The target is a PepSY domain-containing protein: MRYIALFALLLGSPLAMASTECTTADRSTWQDPEQFQAKLKEQGYQISKFKVTKGNCYEIYGFDKDKRKVEIYHDPVSGKAIKTEIED

The starting binder is an antibody Fv: VH: QVQLVQSGAEVKKPGASVKVSCKASGYTYTYSENHWVRQAPGQGLEWMGRIYPYVGDTKYAPRLQDRVTMTRDTSTSTVYMELSSLRSEDTAVYYCARDDDDDSESDEDEFYWGQGTTVTVSS VL: DVVMTQSPLSLPVTLGQPASISCKSSQSDPDDWLGLFINWFQQRPGQSPRRLIYKMSERASGVPDRFSGSGSGTDFTLKISRVEAEDVGVYYCMQDLKFPPTFGQGTRLEIK

The predicted pose of the binder on its target:
């Protein structure tokens, strides 16, 4: 039997939060920004603001299908959500 | 350190067009939102439009959309603003600005302005 | 278009005293997003603008802590706790939620 005795590093290292990176794919493979937004709206999302981020994400501020206030980072190639933050 | 360097001053006649360039230097070309903002002599700031250079997506102020075109050249990290059918009231300093949107807690959001390009429209 | 109305338009201030600049939006946002898209810019005489505040209250890199932003609903405020000579210039608020983005008309800060 083997145990993982990770000697817990007792340092309370501050968590360094890297930028959300959605893709490294060439822009020729990205969905058109307006078509992407239209697809989200058809799926029941409301979009208050759309942005293209430094990490190659399509970011929206808006409401999901359940009317929750959300900020979502999407992979511009697949359209899949990579990071979702729900506001209270 | 990022610098946005704009093309030099222009003097134009009414009815002409002007094309101002804005080149990013100091780091790698990015997908950041690039704005164009103008300021007539003694006046405030007027937003003209923006481009996402990587994807080429543009949006223009409704008051200018019939006369403004924004383009880019990704190989030179340069964005352009072209304003056509110039009038005397288009006399202004034209600024490019770049909004580096980032959700990293270790990085700060950065916003950069070019030095401005004076465009004078006179008969 | 959303109109951002600043007051006062001219603000003479004694060196070392506080200053406060109001910026009011002509349109509310029932979903309360507007504050996340409020920026404040400073334009010193003869210079390009620089960003002081983003997301209503976050100081940009290199901005002294005597600058602060606050607000709610349609009402936003830039404060300078103690005005210094280098603070002379024109201050603009900007909203970037409702298309098109719009600036306030500017507040000229002067040392009296």
């Amino acid at each position: 039997m083997r145990y993982i005795a990770l000697f817990a590093l007792l340092l309370g290292s501050p968590l360094a939060m890297a930028s959300t990176e959605c893709t490294t794919a060439d822009r020729s493979t990205w969905q058109d920004p307006e078509q992407f937004q239209a697809k989200l709206k058809e799926q029941g999302y409301q979009i208050s603001k759309f942005k293209v981020t430094k990490g190659n994400c399509y970011e929206i501020y808006g409401f999901d299908k359940d009317k929750r206030k959300v900020e979502i980072y999407h992979d511009p190639v697949s359209g899949k959500a990579i990071k979702t933050e729900i506001e209270d | 350190q990022v610098q946005l360097v704009q093309s030099g001053a222009e003097v134009k006649k009414p009815g002409a067009s002007v094309k101002v360039s804005c080149k990013a230097s100091g780091y790698t070309y990015t997908y950041s939102e690039n704005h164009w903002v103008r300021q007539a002599p003694g006046q405030g700031l007027e937003w003209m439009g923006r481009i996402y250079p990587y994807v080429g997506d543009t949006k223009y102020a409704p008051r200018l959309q019939d006369r403004v075109t924004m383009t880019r050249d990704t190989s030179t990290s340069t964005v352009y603003m072209e304003l056509s059918s110039l009038r005397s009231e288009d006399t202004a300093v034209y600024y490019c600005a770049r909004d580096d949107d980032d959700d990293s807690e270790s990085d700060e959001d950065e916003f950069y302005w070019g030095q401005g390009t004076t465009v004078t429209v006179s008969s | 278009d959303v109109v951002m109305t600043q007051s006062p338009l001219s603000l003479p201030v004694t060196l070392g005293q506080p200053a406060s600049i109001s910026c009011k939006s002509s349109q509310s946002d029932p979903d309360d997003w507007l504050g996340l898209f409020i920026n404040w810019f400073q334009q010193r005489p003869g210079q390009s603008p620089r960003r002081l505040i983003y997301k209503m209250s976050e100081r940009a890199s290199g901005v002294p802590d005597r600058f602060s932003g606050s607000g709610s609903g349609t009402d936003f405020t830039l404060k300078i706790s103690r005005v210094e000579a280098e603070d002379v210039g024109v201050y603009y608020c900007m909203q970037d939620l409702k298309f098109p983005p719009t600036f306030g008309q500017g507040t000229r800060l002067e040392i009296k």

The site centers on target strands carrying K49, K51, Y61 and K69. Light CDR1 lies over Y61 and K69, heavy CDR2 reaches R27, W30 and P33, and the acidic heavy CDR3 runs past K54 toward M17. Binder residues are always marked heavy or light, unmarked residues are the target's, and numbering is sequential along each chain. All structures and outcomes are computed, so every statement about binding is a prediction rather than a measurement.

## Design 1

Heavy D102I + light W33F + light I38L replaces an aspartate touching S19 and K54, a tryptophan against S48, Y61, G62 and K69, and an isoleucine with no steady contact. Predicted binding is about the same. In a shifted pose, heavy I102 still meets K54 and light F33 still covers Y61 and K69, which may be enough to compensate.

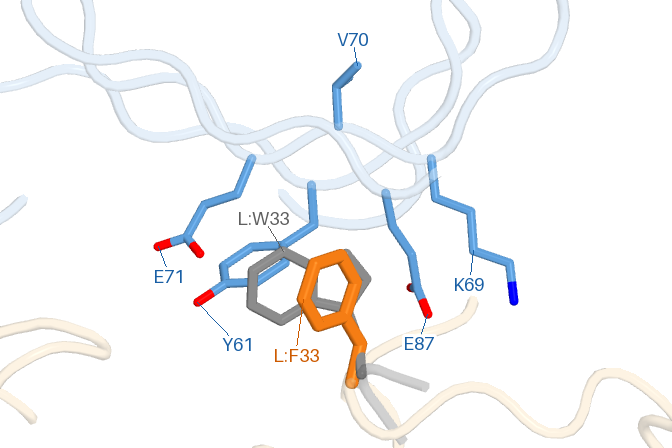
Light W33F near Y61 and K69, with the old binder laid onto the new pose: old side chain gray, new one orange, target residues blue. Throughout, dashed lines are the polar contacts of just the one model drawn; some don't hold up in repeat predictions, and the text doesn't count them.

## Design 2

Heavy Y31 rests on K54 and N56, and heavy D57 on P33, close to the like-charged E34. With heavy Y31L + D57V, the design ranks worse. The valine keeps P33, but the leucine only grazes the target and heavy Y52 loses its hydrogen bond to V52. These losses probably outweigh any relief of repulsion.

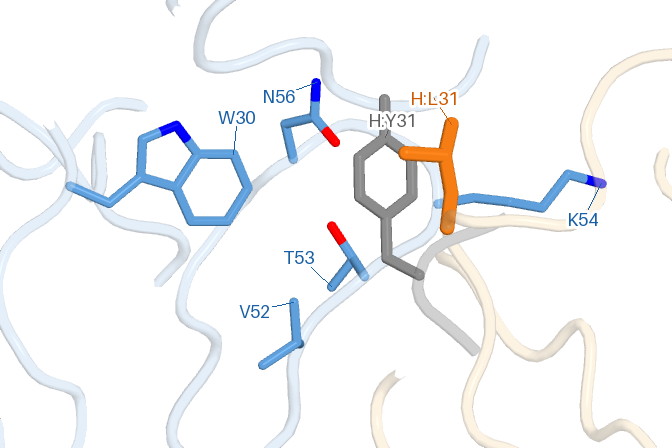
Heavy Y31L beside K54 and N56.

## Design 3

Heavy Y54G + heavy S106D + light P30L changes a tyrosine against R27 and W30, a serine grazing M17, and a proline with no steady contact. The calculation favors it, and it becomes the parent. Heavy G54 keeps a backbone hydrogen bond to R27, light L30 reaches F63, and heavy D106 has no steady partner. As the pose shifts, light D32 gains a salt bridge to K69 and heavy D101 loses one to K51. Removing the ring may let the Fv settle better, though no substitution is isolated.

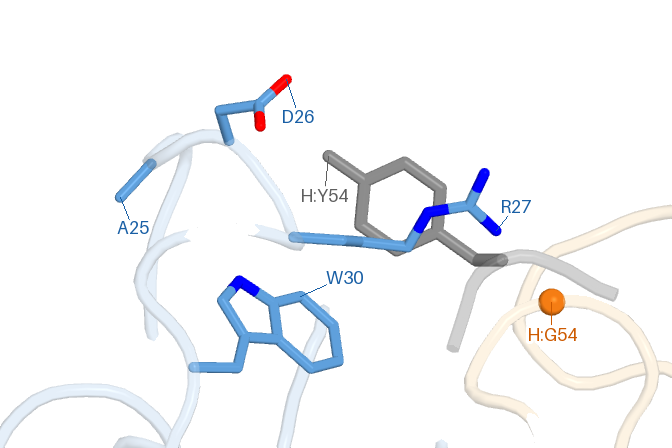
Heavy Y54G beside R27 and W30.

## Design 4

In the parent, light L30 touches F63, light W33 spans Y61, G62, K69 and V70, and light L97 brushes S48, K49 and Y61. Light L30M + W33F + L97H ranks far worse. The histidine hydrogen-bonds to S48 and the phenylalanine stays packed, but the methionine leaves F63 and the shifted pose breaks the heavy G54 bond to R27. Since design 1 tolerates the phenylalanine, the other two substitutions are likelier causes.

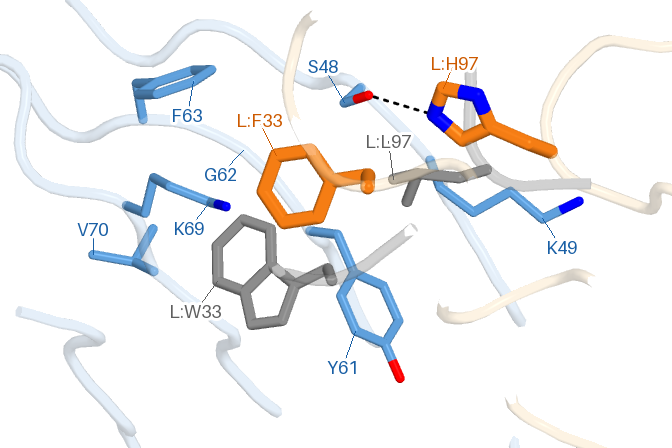
Light W33F + L97H near S48, Y61 and K69.

## Design 5

Heavy Y52F + light W33S + light D96R alters the tyrosine on K51 and V52, the tryptophan over Y61, and the aspartate salt-bridged to K49. Predicted binding is far weaker. No reliable pose emerges, so new contacts cannot be read, but an arginine facing K49 would plausibly be repelled.

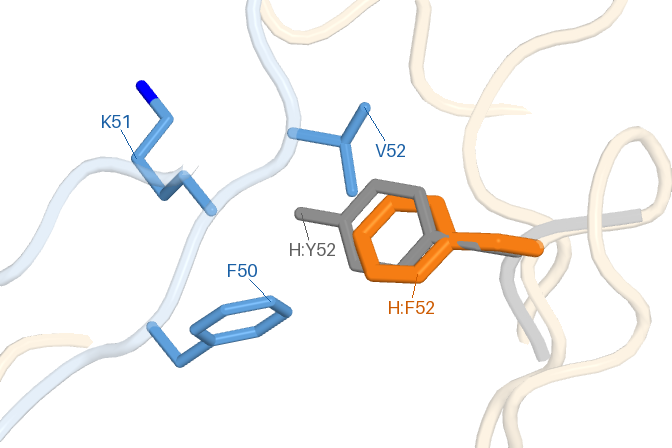
Heavy Y52F laid onto the parent's pose, near K51 and V52.

## Design 6

Heavy D103 hydrogen-bonds to Y73 but sits near the acidic E59, while light K98 skims S48. Heavy D103G + light K98L ranks better and is carried forward. The glycine makes no steady contact and the leucine still only skims S48, yet light L30 gains K69, light W33 gains E71, and the light L97 backbone bonds to S48. Relief of repulsion from E59 may contribute.

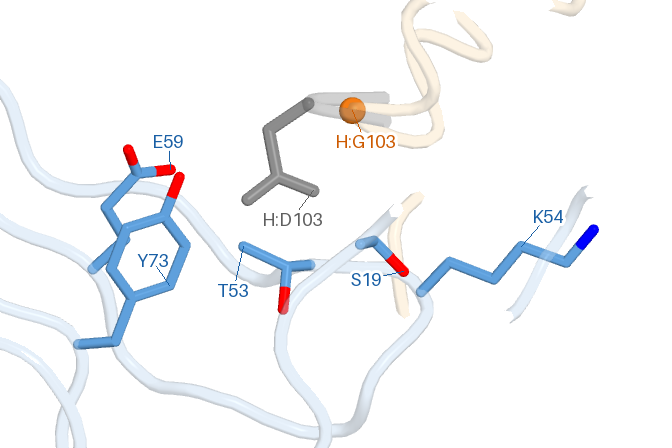
Heavy D103G near E59 and Y73.

## Design 7

Heavy T30D + D57Y replaces a threonine against R27 and an aspartate that now touches P33 and F50 and hydrogen-bonds to Q37. The calculation disfavors the pair. Heavy D30 forms a salt bridge with R27 and heavy Y57 adds a bond to E34, but heavy V55 loses P33, heavy K59 loses Q37, and heavy D102 loses its bridge to K54. The bulky ring may displace its neighbors.

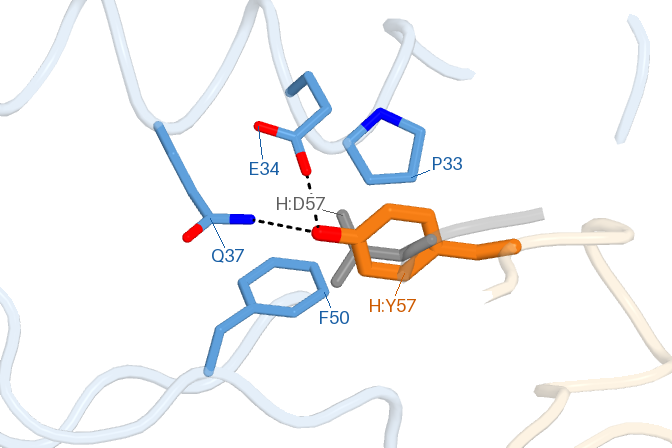
Heavy D57Y among P33, E34, Q37 and F50.

## Design 8

Heavy D57Y + light L30V + light W33L changes the same aspartate, the leucine on F63 and K69, and the tryptophan stretching from Y61 to E71. It ranks far worse. The tyrosine repeats its gains and losses, the pose moves, light V30 disengages, and light L33 holds only F63. Lost packing around Y61 and K69 probably accounts for the larger drop.

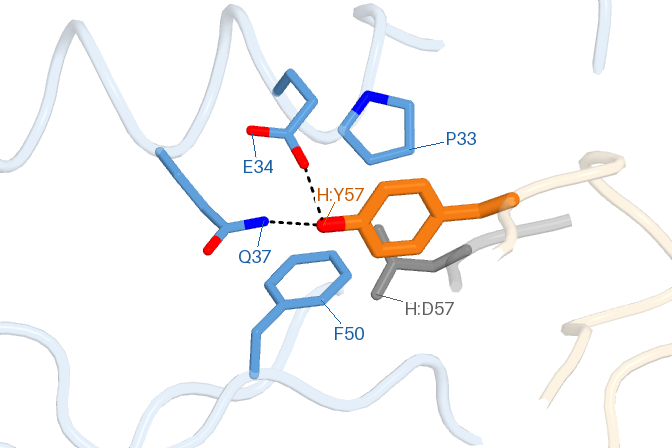
Heavy D57Y beside P33, E34 and Q37.

## Design 9

Heavy D106 grazes A18, light L30 touches F63 and K69, and light M56 has no steady contact. Heavy D106G + light L30V + light M56A leaves the ranking essentially unchanged. The valine keeps F63 here, and neither glycine nor alanine engages the target, suggesting that the trimmed atoms contribute little.

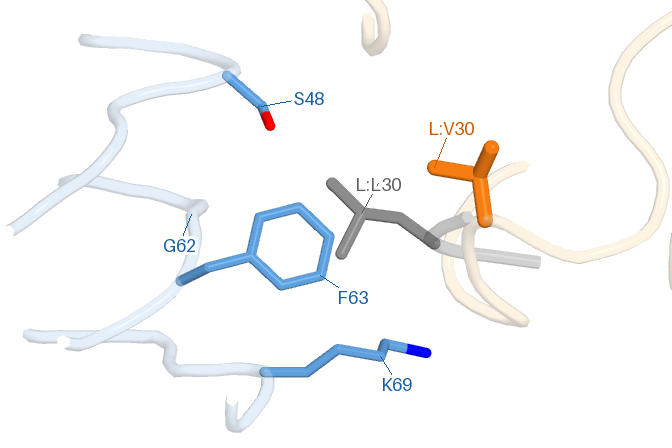
Light L30V near F63 and K69.

## Design 10

Light W33R + D96S replaces the tryptophan over Y61 and K69 and the aspartate paired with K49. The calculation strongly disfavors it and settles on no dependable pose. As in design 5, the ring and the salt bridge go together, so their costs cannot be separated.

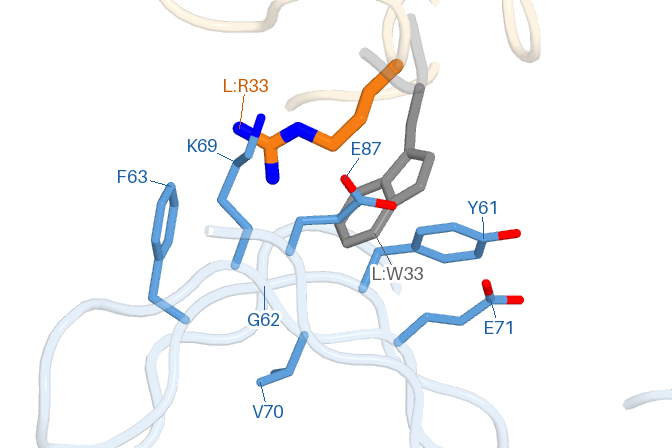
Light W33R laid onto the parent's pose, near Y61, K69 and E71.

## Design 11

Heavy G54 bonds to R27 through its backbone, heavy G103 has no steady partner, and light L97 contacts S48, K49 and Y61. With heavy G54Y + heavy G103S + light L97Q, predicted binding is much weaker. The tyrosine regains R27 and W30 packing and the serine meets Y73, but the glutamine keeps only S48. The pose shifts and heavy D57 loses Q37 and F50, so added bulk and lost leucine packing may both unseat the Fv.

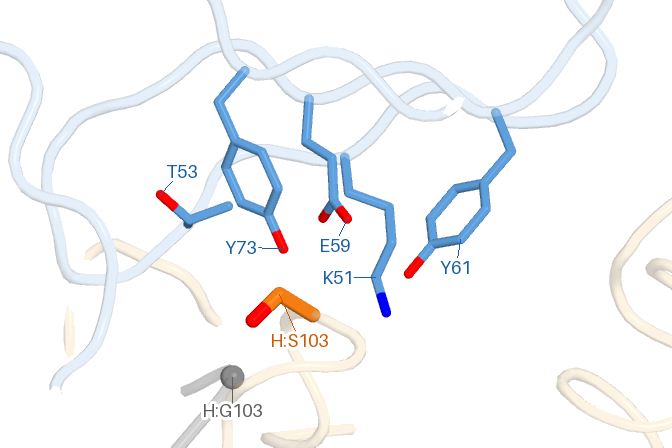
Heavy G103S near E59 and Y73.

## Design 12

Heavy Y52E + heavy D57I + light D31N changes the tyrosine on K51 and V52, the aspartate bonded to Q37, and an aspartate salt-bridged to K69. The result ranks far below the parent. In an altered pose, the glutamate pairs with R27, the isoleucine touches only P33, and the asparagine meets F63. One new salt bridge apparently cannot replace the packing and polar contacts given up.

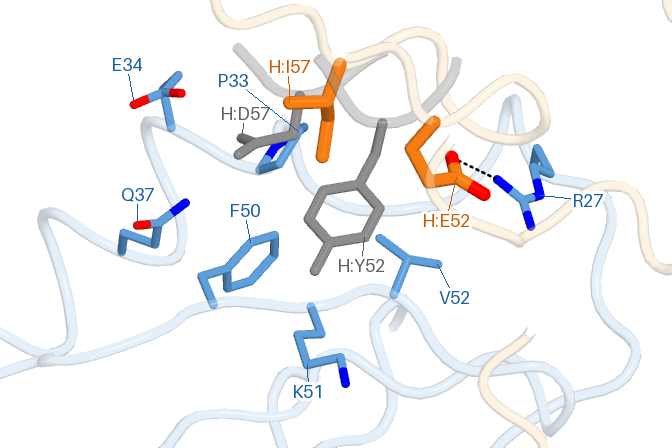
Heavy Y52E + D57I near R27, P33, K51 and V52.

## Design 13

Heavy D57Y + heavy S104D + light W33F replaces the aspartate at P33, Q37 and F50, a serine brushing A18, and the tryptophan over Y61. It ranks about level with the parent. Light F33 keeps the tryptophan's contacts and adds E87, while heavy D104 grazes S19. Heavy V55 and heavy K59 again lose contacts beside the tyrosine, perhaps offset by extra light-chain packing on G62 and K51.

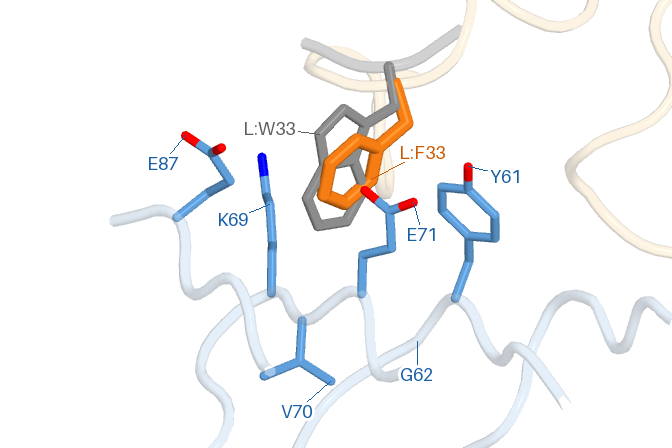
Light W33F among Y61, K69, E71 and E87.

## Design 14

Heavy T30 lies against R27, and heavy D102 is salt-bridged to K54. Heavy T30D + D102T gives stronger predicted binding and becomes the parent. The new aspartate both packs and pairs with R27, while the threonine stays against K54 without a bridge. Charge pairing with R27 is a likely gain, which the accompanying tyrosine may have masked in design 7.

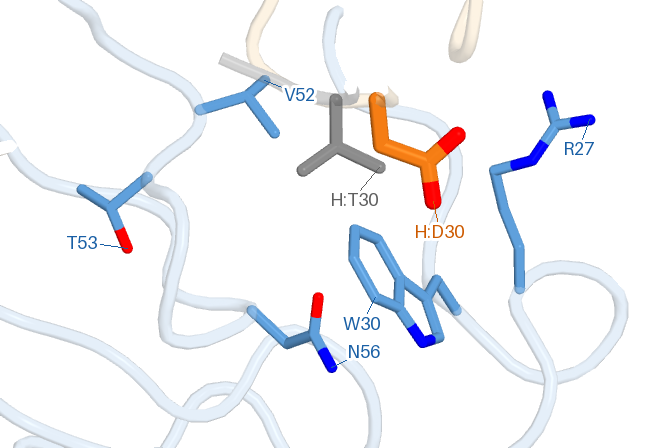
Heavy T30D beside R27 and W30.

## Design 15

Heavy D106L + light W33K changes an aspartate with no steady contact and the tryptophan on Y61, K69, V70, E71 and E87. The calculation shows no clear preference. The leucine reaches M17, and the lysine lies along Y61 and forms salt bridges with E71 and E85. These contacts may make up for the missing ring.

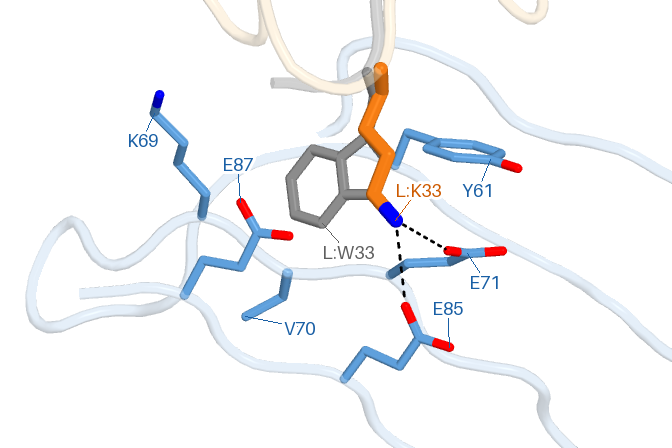
Light W33K near Y61, E71 and E85.

## Design 16

Heavy Y52 packs against K51 and V52 and hydrogen-bonds to the V52 backbone, while heavy S104 skims M17 and S19. Predicted binding holds steady with heavy Y52F + S104G. The glycine has no steady contact, and the phenylalanine covers F50, K51 and V52, suggesting that the ring matters more than its hydroxyl.

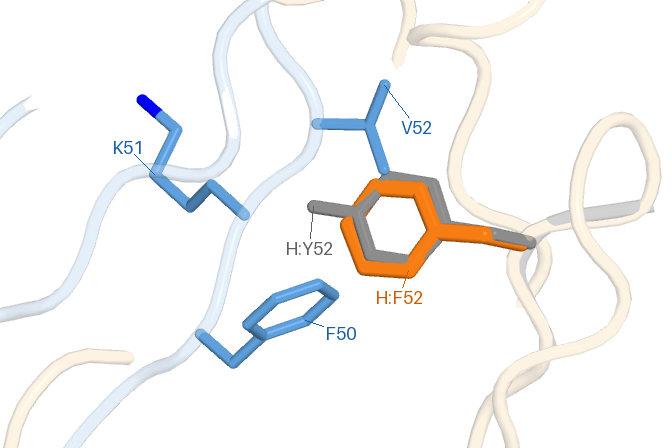
Heavy Y52F against F50, K51 and V52.

## Design 17

Heavy G54W + K59R + E105F replaces the glycine bonded to R27, the lysine bonded to Q37, and a glutamate grazing P14 and M17. It ranks much worse. The tryptophan meets R27, P33 and V52, the phenylalanine reaches E71 and Y73, and the arginine finds no steady partner. The shifted pose pulls heavy Y52 off K51 and V52. As in design 11, bulk at heavy position 54 is a plausible cause.

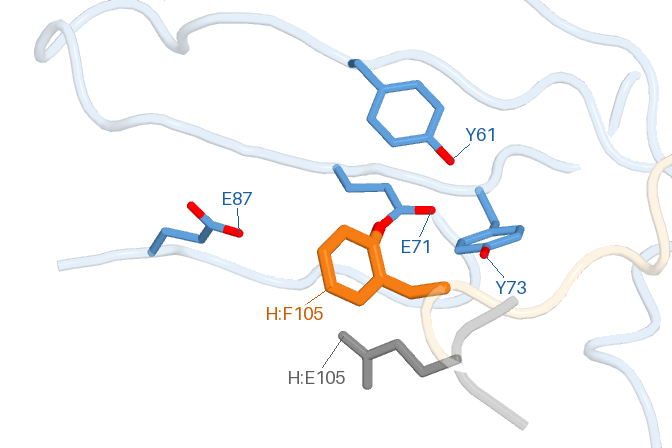
Heavy E105F near E71 and Y73, with the old binder laid onto the new pose.

## Design 18

Heavy Y52F + D57S alters the tyrosine on K51 and V52 and the aspartate at P33, Q37 and F50. Predicted binding is weaker. The phenylalanine packs as in design 16, which points to the serine. It keeps P33 and bonds to E34 but gives up Q37 and F50, and heavy E33 loses a salt bridge to K49.

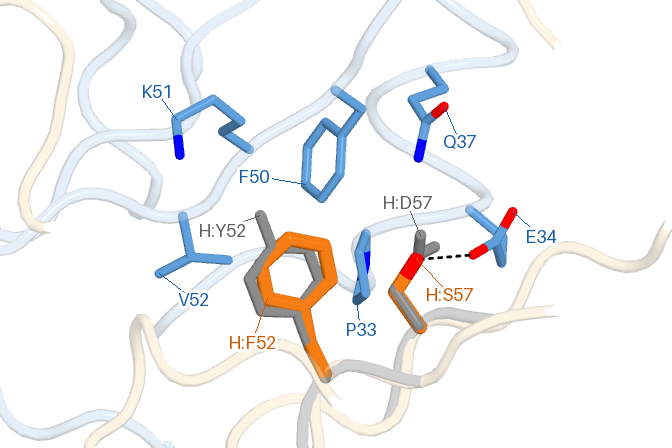
Heavy Y52F + D57S near E34, Q37, F50 and V52.

## What the predictions favor

Design 14 is the best overall and ranks far better than the start: VH: QVQLVQSGAEVKKPGASVKVSCKASGYTYDYSENHWVRQAPGQGLEWMGRIYPGVGDTKYAPRLQDRVTMTRDTSTSTVYMELSSLRSEDTAVYYCARDDDTGSEDDEDEFYWGQGTTVTVSS VL: DVVMTQSPLSLPVTLGQPASISCKSSQSDLDDWLGLFINWFQQRPGQSPRRLIYKMSERASGVPDRFSGSGSGTDFTLKISRVEAEDVGVYYCMQDLLFPPTFGQGTRLEIK

It carries heavy T30D + Y54G + D102T + D103G + S106D and light P30L + K98L, and its interface is modeled with confidence.

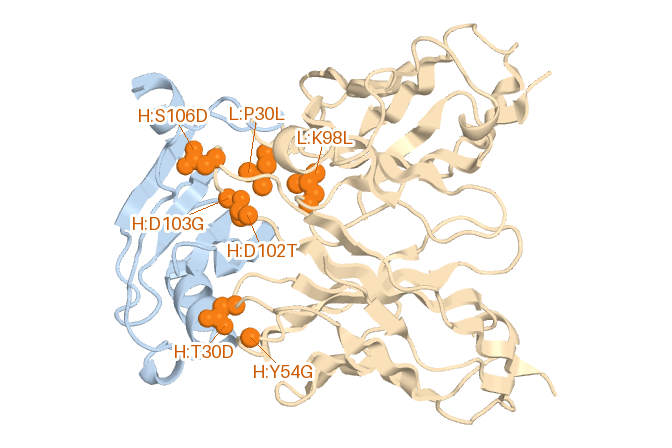
The final complex, with the target pale blue, the binder pale orange, and side chains that differ from the start as orange spheres.

The predictions favor acidic side chains facing the target's basic ones: heavy D30 at R27, heavy E33 and light D96 at K49, heavy D101 at K51, heavy D107 at K54, and light D31 and light D32 at K69. Packing comes from an aromatic ring at heavy 52, a branched hydrophobic residue at light 30 against F63, and light W33, light F37 and light L97 around Y61. Light 33 can also take phenylalanine or lysine, both of which keep Y61. Glycine is favored at heavy 54 and heavy 103, and aspartate at heavy 57, while heavy 104 and heavy 106 tolerate change.

Because substitutions always come in groups, the warnings are inferences. The calculation disfavors designs that put a large ring at heavy 54, remove the ring at heavy 52, replace light D96, make light 97 polar, or pull light 33 away from Y61.